The target is the HicA toxin of a toxin-antitoxin system from Pseudomonadota.

Target sequence: MKVRHKSTLHAVFRRPTHGGIVFAEIESLIVALGGEVREGAGSRVAFELNGSRRYLHRPHPGKDAKKYQVEEVREWFIELGVTP

Starting binder, a nanobody numbered sequentially along its chain: QVQLQESGGGLVQAGGSLRLSCAASGGTSSIQMMAWFRQAPGKAREFAAGIALVLDRTDYEDSVKGRFTISRDNAKNTMYLQMNSLKPEDTAVYYCAALSQYNSNLIRNPDAYDYWGKGTQVTVSS

A model of the two together, with the target as the first chain:
């Protein structure tokens, strides 16, 4: 489990932005770091971590996070000190 | 409620080695980072070594790098500090600390840590 989360975090920070990260793996990483993932209307999810919140939409069709979502999560993680 | 208990301190000659243990109990699943801090007589508490548990990231204060190794045993909820090539200036009370938030910018900051042990004395004779 820890190896998977470490791999996901490294993938979020890779340059150029990785297009093959499964969105659910980002959700799992946030939960492993003590955060929460809450369902919103439709495909919307709220991510909470370290007292901060962000909203994203689960991808459809497919399972992979869009590159702009990976970039948004990366910038959010930098703000929170969640770095590899 | 997390409780931390250090062990393994003692008196050792310069050049010797000690291994400190920090046993964690209570709500240990919430712990995201752990660290060792030390306080010499008349000095402020200072960072020695830290570990981020989910990501296995370690950090060391410059004066101990290469001599100290932080590690953990997930099955026993125990963190270790292997201290080699000990010097008299390593003499201090060593404290185990735990933080329920992952933030790599806070690993060295004693004010960020939620839980503390009572400390174990390490004395290095010249």
């Amino acid at each position: 489990m820890k190896v998977r989360h470490k791999s996901t975090l490294h993938a979020v920070f890779r340059r150029p932005t990785h297009g093959g990260i499964v969105f659910a793996e980002i959700e799992s990483l946030i939960v492993a770091l003590g955060g929460e993932v809450r369902e919103g209307a439709g495909s919307r999810v709220a991510f909470e971590l370290n007292g901060s919140r962000r909203y994203l939409h689960r991808p459809h069709p497919g399972k992979d996070a869009k590159k702009y979502q990976v970039e948004e999560v990366r910038e959010w993680f930098i703000e929170l000190g969640v770095t590899p | 409620q997390v409780q931390l208990q250090e062990s393994g301190g003692g008196l050792v000659q310069a050049g010797g080695s000690l291994r400190l243990s920090c046993a964690a109990s209570g709500g240990t699943s919430s712990i995201q980072m752990m660290a060792w801090f030390r306080q010499a007589p008349g000095k402020a508490r200072e960072f020695a070594a830290g570990i981020a548990l989910v990501l296995d990231r370690t950090d060391y204060e410059d004066s101990v790098k290469g001599r100290f190794t932080i590690s953990r045993d997930n099955a026993k909820n125990t963190m270790y500090l292997q201290m080699n090539s000990l010097k008299p200036e390593d003499t201090a009370v060593y404290y185990c600390a735990a933080l329920s938030q992952y933030n790599s910018n806070l690993i060295r900051n004693p004010d960020a840590y939620d839980y503390w042990g009572k400390g174990t004395q390490v004395t290095v004779s010249s």

All structures and binding outcomes here are computed predictions, and none has been measured in an experiment.

## Mutant 1

Are V54→G, Q101→R and S104→G in the binder harmful or helpful to the complex?

Result: Very harmful, the prediction says. In the starting design, V54 in CDR2 rests against target L33. In CDR3, Q101 lies against target N50, and S104 hydrogen-bonds to target G81 and T83. The mutant cannot be placed reliably on the target. The glycines may cost contacts and loosen both loops, but their effect cannot be separated from the arginine's. The starting design remains the running best.

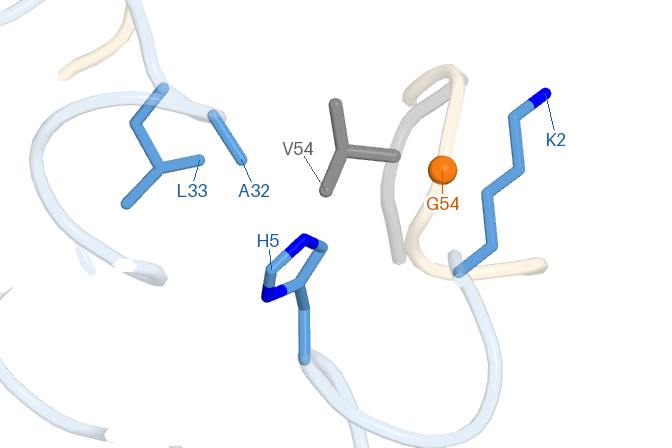
V54→G overlaid on the earlier pose near target K2, H5, A32 and L33, with the old side chain gray, the new one orange and target residues blue. In every panel, a dashed line is a polar contact in that particular model; the description keeps to bonds found in a majority of the models.

## Mutant 2

Do L55→N and D56→S strengthen binding?

Result: No, predicted binding gets much weaker, and both are dropped. Binder L55 in CDR2 sits against target K6 and L9, while D56 only grazes that lysine. No dependable pose emerges afterward. A polar amide is plausibly a poor partner for a leucine and the hydrocarbon stem of a lysine.

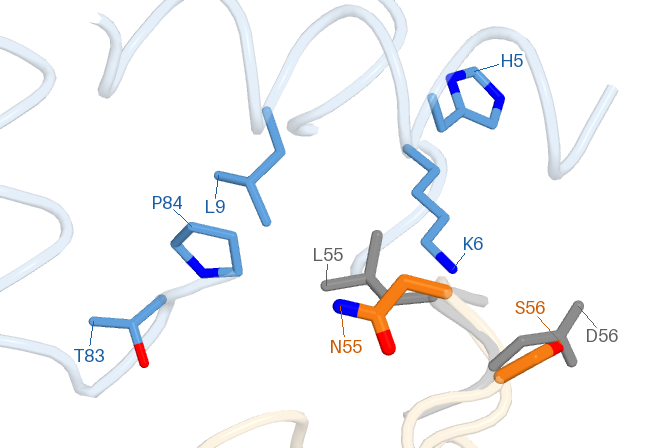
L55→N and D56→S overlaid on the earlier pose near target H5, K6 and L9.

## Mutant 3

What is the call on D56→E and Y102→H: keep, cut, or indifferent?

Result: Indifferent; modelled binding is about flat, so the running best stands. Binder E56 reaches target M1. In CDR3, H102 retains the tyrosine's contacts with target L33 and V82 and its backbone hydrogen bond to target N50. Binder positions 102 and 104 both lose their hydrogen bonds to target T83. Histidine's ring seems able to do much of tyrosine's job, though the new glutamate contact could mask a cost.

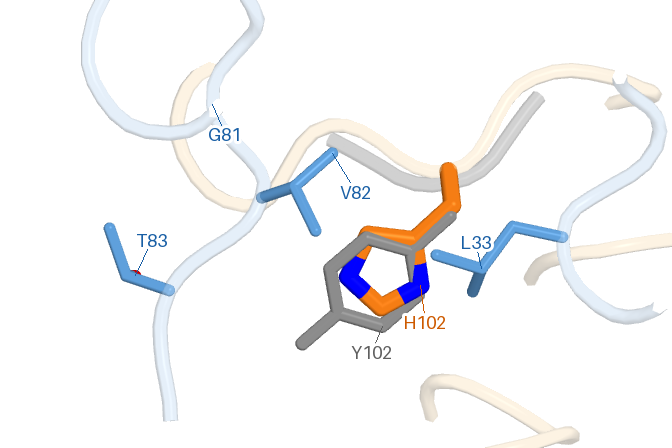
Y102→H beside target L33, G81, V82 and T83.

## Mutant 4

What is the expected outcome of L53→N and N103→D relative to the running best?

Result: Likely much impaired, so neither is kept. Binder L53 only brushes target K2, whereas N103 hydrogen-bonds to the backbone of target L80. The mutant's placement is uncertain. If that bond needs a donor from the asparagine side chain, aspartate cannot supply it, although losing the leucine might also unsettle CDR2.

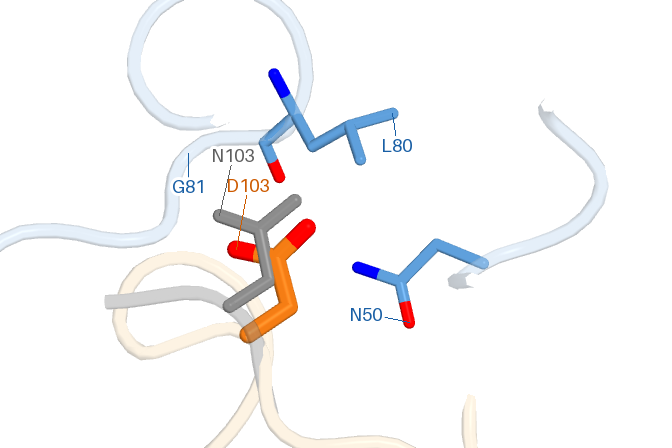
N103→D beside target N50, L80 and G81.

## Mutant 5

Do Y102→S and S104→T make a better binder, a worse one, or an equivalent?

Result: A far worse binder by prediction, and it is discarded. Binder Y102 lies against target L33 and V82 and hydrogen-bonds to the target T83 backbone, while S104 bonds to target G81 and T83. No convincing complex is found for the mutant. Serine is probably too small to cover the nonpolar patch, and threonine's branch may add a cost.

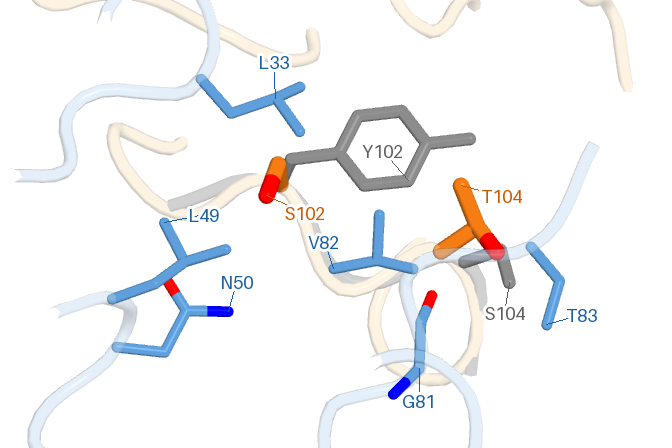
Y102→S and S104→T overlaid on the earlier pose near target L33, N50, G81, V82 and T83.

## Mutant 6

How does the mutant with L53→V, L55→G and D56→T fare against the running best?

Result: It fares far worse in the computation and is set aside. Of these CDR2 residues, only L55 makes substantial contact, with target K6 and L9. Removing its side chain while putting branched residues nearby may reshape the loop, but there is no trustworthy pose to confirm this.

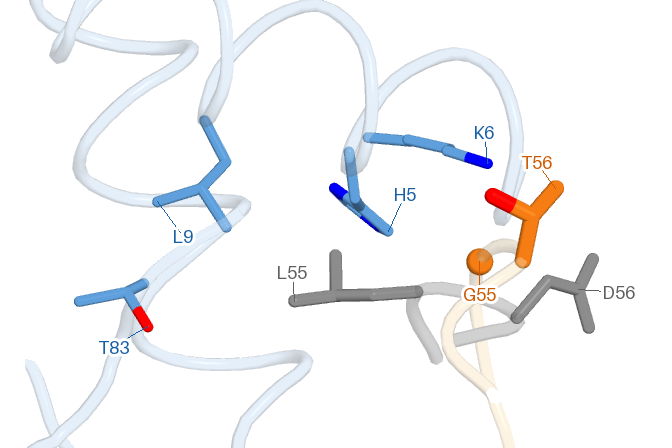
L55→G and D56→T overlaid on the earlier pose near target H5, K6, L9 and T83.

## Mutant 7

Are Q32→N, L55→V and S104→W harmful or helpful to the complex?

Result: Very helpful in the prediction, and all three enter the running best. The contacts do not explain the gain. In CDR1, N32 loses the glutamine's hydrogen bond to the target A32 backbone and only skims target L33. Binder V55 touches target M1, K6 and L9 lightly. Binder W104 keeps the backbone-to-backbone bond with target G81 but gives up serine's other hydrogen bonds, which suggests those are dispensable.

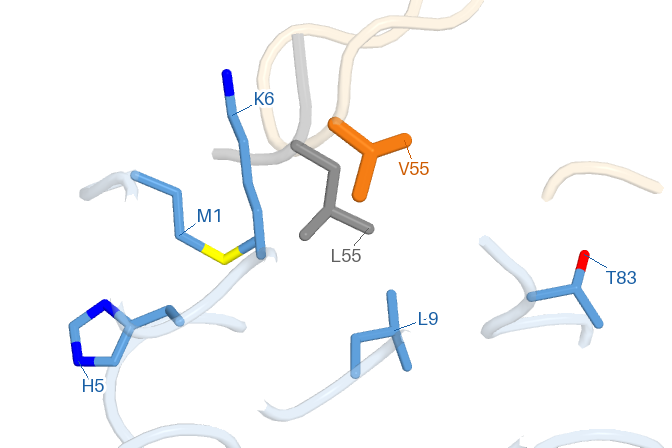
L55→V beside target M1, H5, K6 and L9.

## Mutant 8

Do R57→S and S100→R strengthen binding?

Result: Yes, predicted binding strengthens, and both are carried forward. Binder R57 hydrogen-bonds to target T83 and P84, whereas S57 just grazes the proline. Binder position 100 goes from no steady contact to a faint one with target L33. Elsewhere, binder N32 settles against target L33 and bonds to its backbone, and W104 gains a bond to the target T83 backbone. Removing the long arginine at 57 may let the loops seat differently, though neither replacement is tested alone.

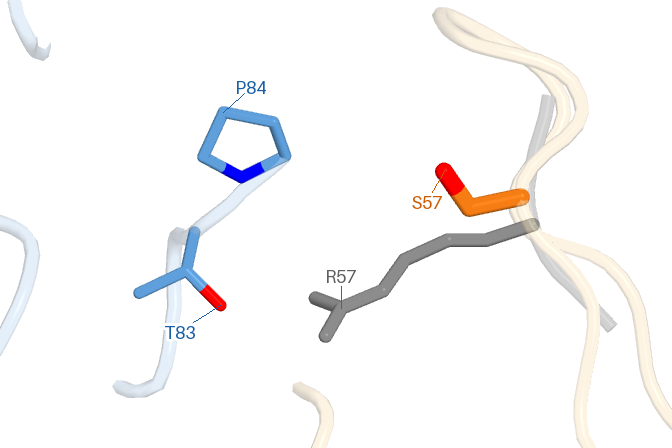
R57→S beside target T83 and P84.

## Mutant 9

What is the call on Y102→W and N103→D: keep, cut, or indifferent?

Result: Cut; modelled binding worsens sharply. Binder Y102 fits against target L33, V82 and T83, and N103 bonds to the target L80 backbone. The mutant has no reliable bound arrangement. Tryptophan may be too bulky, but N103→D also appears in mutant 4, which makes the aspartate a suspect.

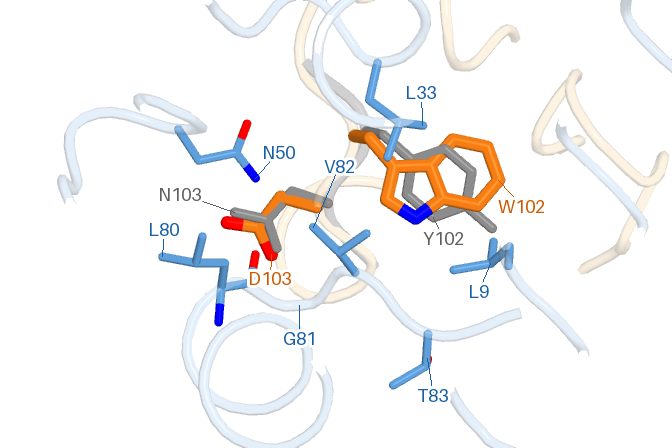
Y102→W and N103→D overlaid on the earlier pose near target L33, L80, V82 and T83.

## Mutant 10

What is the expected outcome of N32→F and Y102→L relative to the running best?

Result: Likely severely impaired, and both are dropped. Binder N32 and Y102 each touch target L33 and hydrogen-bond to the target backbone. Where their replacements would sit is unresolved. Neither new side chain can hydrogen-bond, and leucine lacks a flat ring, so nonpolar character alone seems insufficient here.

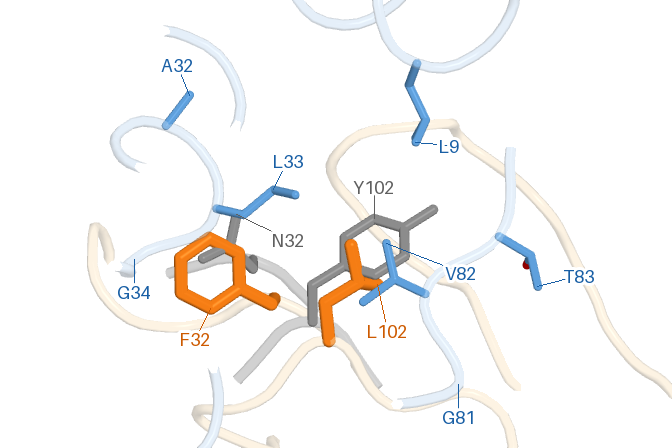
Y102→L and N32→F beside target A32, L33, V82 and T83.

## Mutant 11

Do N32→S and N105→E make a better binder, a worse one, or an equivalent?

Result: A much worse predicted binder, so the running best is unchanged. Binder N32 bonds to the target L33 backbone, while N105 in CDR3 hardly meets target G81. With no secure pose for the mutant, the cause is conjecture: serine may fall short of that bond, or glutamate may bring an unwelcome charge to the interface's edge.

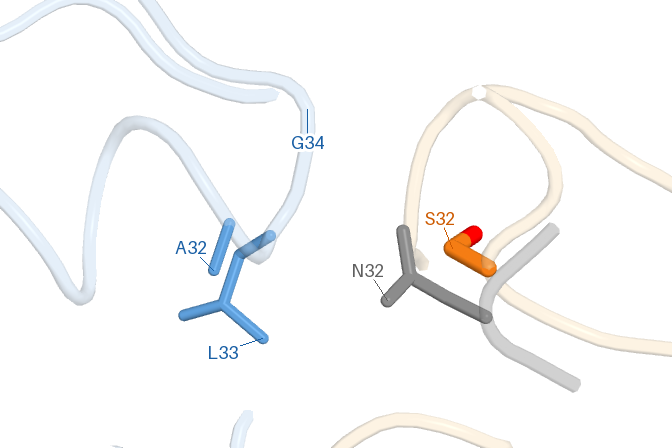
N32→S beside target A32, L33 and G34.

## Mutant 12

How does the mutant with N32→S, V54→L and S57→Q fare against the running best?

Result: It fares far worse in the prediction and is not kept. Beforehand, binder N32 engages target L33, V54 leans on target H5, and S57 brushes target P84. The new contacts cannot be assigned with confidence. N32→S is shared with mutant 11 and may be responsible, though either larger side chain could contribute.

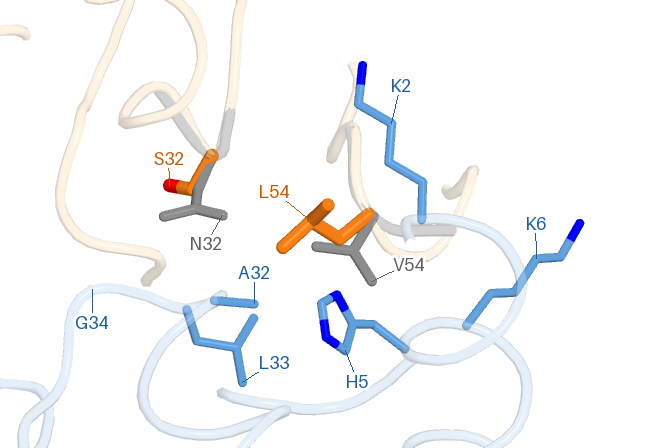
V54→L and N32→S overlaid on the earlier pose near target H5, K6, A32 and L33.

## Mutant 13

Are V54→L and P110→E harmful or helpful to the complex?

Result: Helpful, as modelled, and both join the running best. Where binder V54 meets only target H5, L54 spans H5, K6 and L9 on the target helix, although binder V55 gives up its packing against K6. Position 110 in CDR3 has no steady target contact before or after. Leucine's longer reach is the likelier explanation, but an indirect effect of E110 remains possible. This also suggests that mutant 12 suffers from its other replacements.

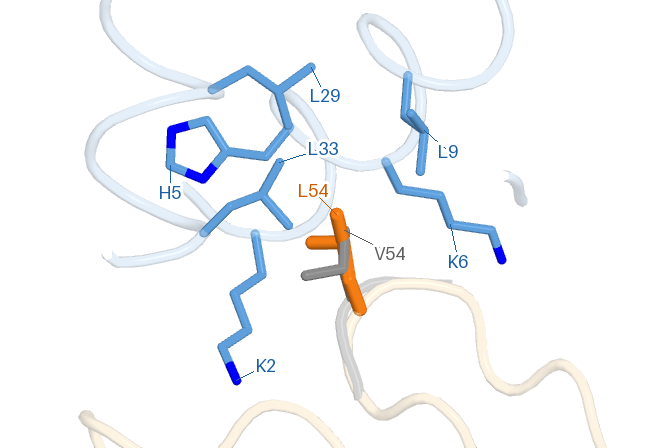
V54→L beside target H5, K6, L9 and L33.

## Mutant 14

Do S57→I, Q101→E and Y102→L strengthen binding?

Result: No, computed binding gets far weaker, and all three are dropped. In the running best, S57 grazes target P84, Q101 rests on target N50, and Y102 covers target L33, V82 and T83. The mutant finds no clear seat. Y102→L recurs from mutant 10, pointing to the lost ring, though added charge at 101 or bulk at 57 may matter too.

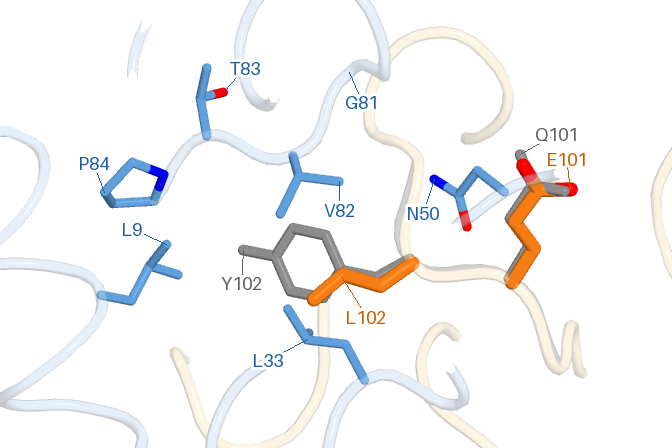
Y102→L and Q101→E overlaid on the earlier pose near target L33, N50, V82 and T83.

## Mutant 15

What is the call on N32→Y and Y102→R: keep, cut, or indifferent?

Result: Cut; predicted binding worsens greatly. Binder N32 now only skims target A32 and L33, while Y102 remains central. The mutant's pose is uncertain, but a flexible, charged arginine probably suits target L33 and V82 poorly, and a tyrosine at binder position 32 could crowd the same area.

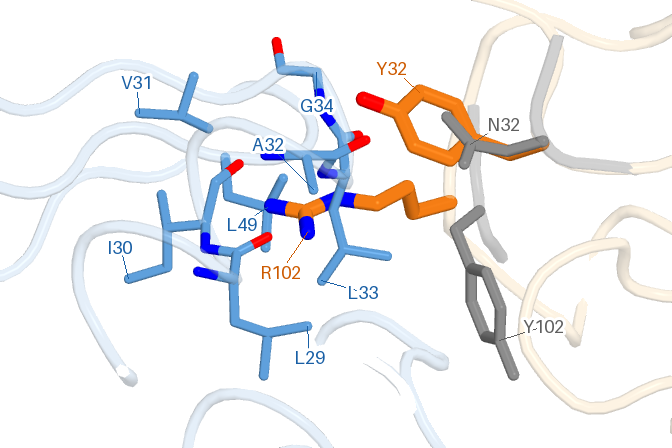
Y102→R and N32→Y overlaid on the earlier pose near target A32, L33 and L49.

## Mutant 16

What is the expected outcome of Q101→Y and N103→V relative to the running best?

Result: Likely heavily impaired, so the running best stays. The two binder amides flank Y102, with Q101 against target N50 and N103 bonded to the target L80 backbone. No dependable complex emerges without them. Valine has no side-chain donor and tyrosine needs more room than glutamine, so either could disturb this stretch of CDR3.

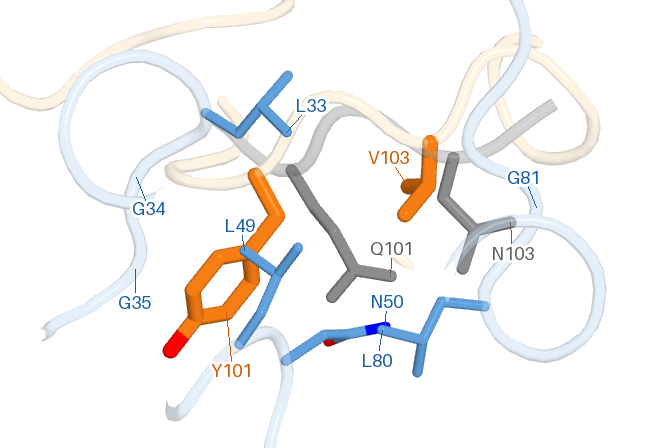
Q101→Y and N103→V beside target N50, L80 and G81.

## Mutant 17

Do N32→R and L54→V make a better binder, a worse one, or an equivalent?

Result: A worse binder in the prediction, and neither is kept. Binder R32 gains a bond to the target A32 backbone and lies against target L33, while V55 regains target K6. However, binder V54 contacts target M1 and L33 in place of leucine's H5, K6 and L9. Losing that helix contact may outweigh the gains, in agreement with mutant 13, though arginine could carry its own cost.

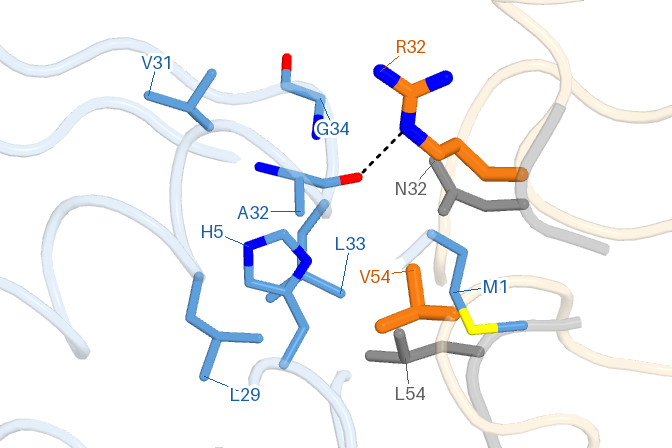
L54→V and N32→R beside target M1, H5, A32 and L33.

## Mutant 18

How does the mutant with Q101→N and Y102→F fare against the running best?

Result: It fares far worse as modelled and is discarded. Asparagine shortens the side chain that meets target N50, and phenylalanine removes the hydroxyl that probably bonds to the target T83 backbone. No reliable pose remains. Mutant 3 loses that bond with little net effect, so the bond alone may not explain so large a drop.

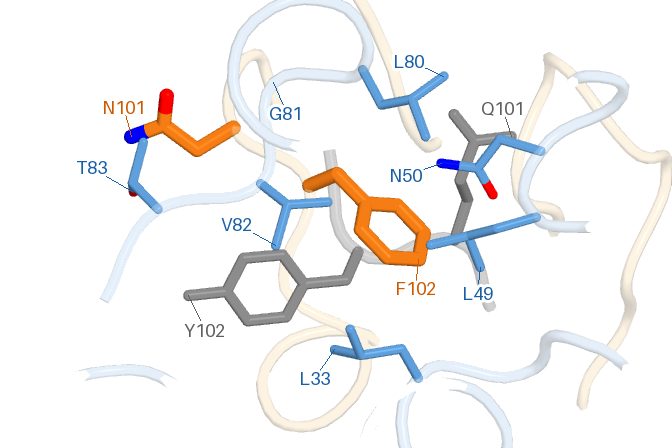
Y102→F and Q101→N beside target L33, N50, V82 and T83.

## What does this target want from a binder?

The best predicted design is mutant 13, far ahead of the start. It carries Q32→N, V54→L, L55→V, R57→S, S100→R, S104→W and P110→E.

Final sequence: QVQLQESGGGLVQAGGSLRLSCAASGGTSSINMMAWFRQAPGKAREFAAGIALLVDSTDYEDSVKGRFTISRDNAKNTMYLQMNSLKPEDTAVYYCAALRQYNWNLIRNEDAYDYWGKGTQVTVSS

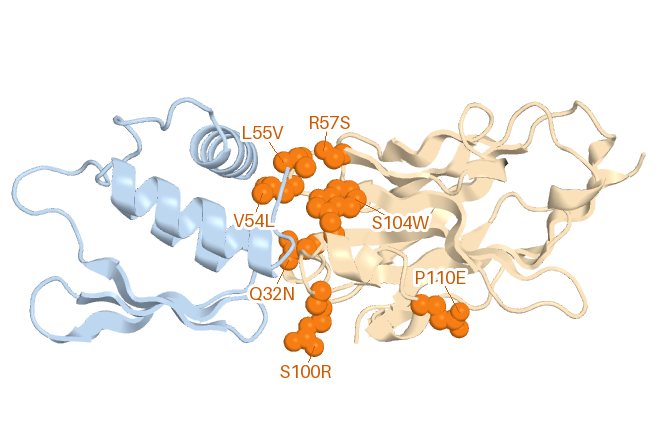
The whole final complex, with the target pale blue, the binder pale orange and side chains that differ from the start as orange spheres.

The predictions favor a confidently modelled interface built around binder positions 101 to 104. Y102 lies against target L33, V82 and T83 and hydrogen-bonds to target N50 and T83. A compact aromatic ring with a polar group seems to suit this position, since histidine is the only alternative seen without a large loss. The amides Q101 and N103 are favored on either side, meeting target N50 and the target L80 backbone. Binder W104 rests on target T83 and bonds to the target backbone at G81, T83 and P84.

In CDR2, the predictions favor nonpolar side chains at 54 and 55, with leucine reaching target H5, K6 and L9 and valine against target P84. A small serine at binder position 57 and asparagine at 32 in CDR1 accompany the gains.

They disfavor mutants that put glycine at binder positions 54 or 55, serine or an aromatic ring at 32, or any of the tested alternatives at 101 and 103. The same goes for serine, leucine, arginine, tryptophan and even phenylalanine at 102. Every mutant combines replacements, so each single-position preference remains an inference.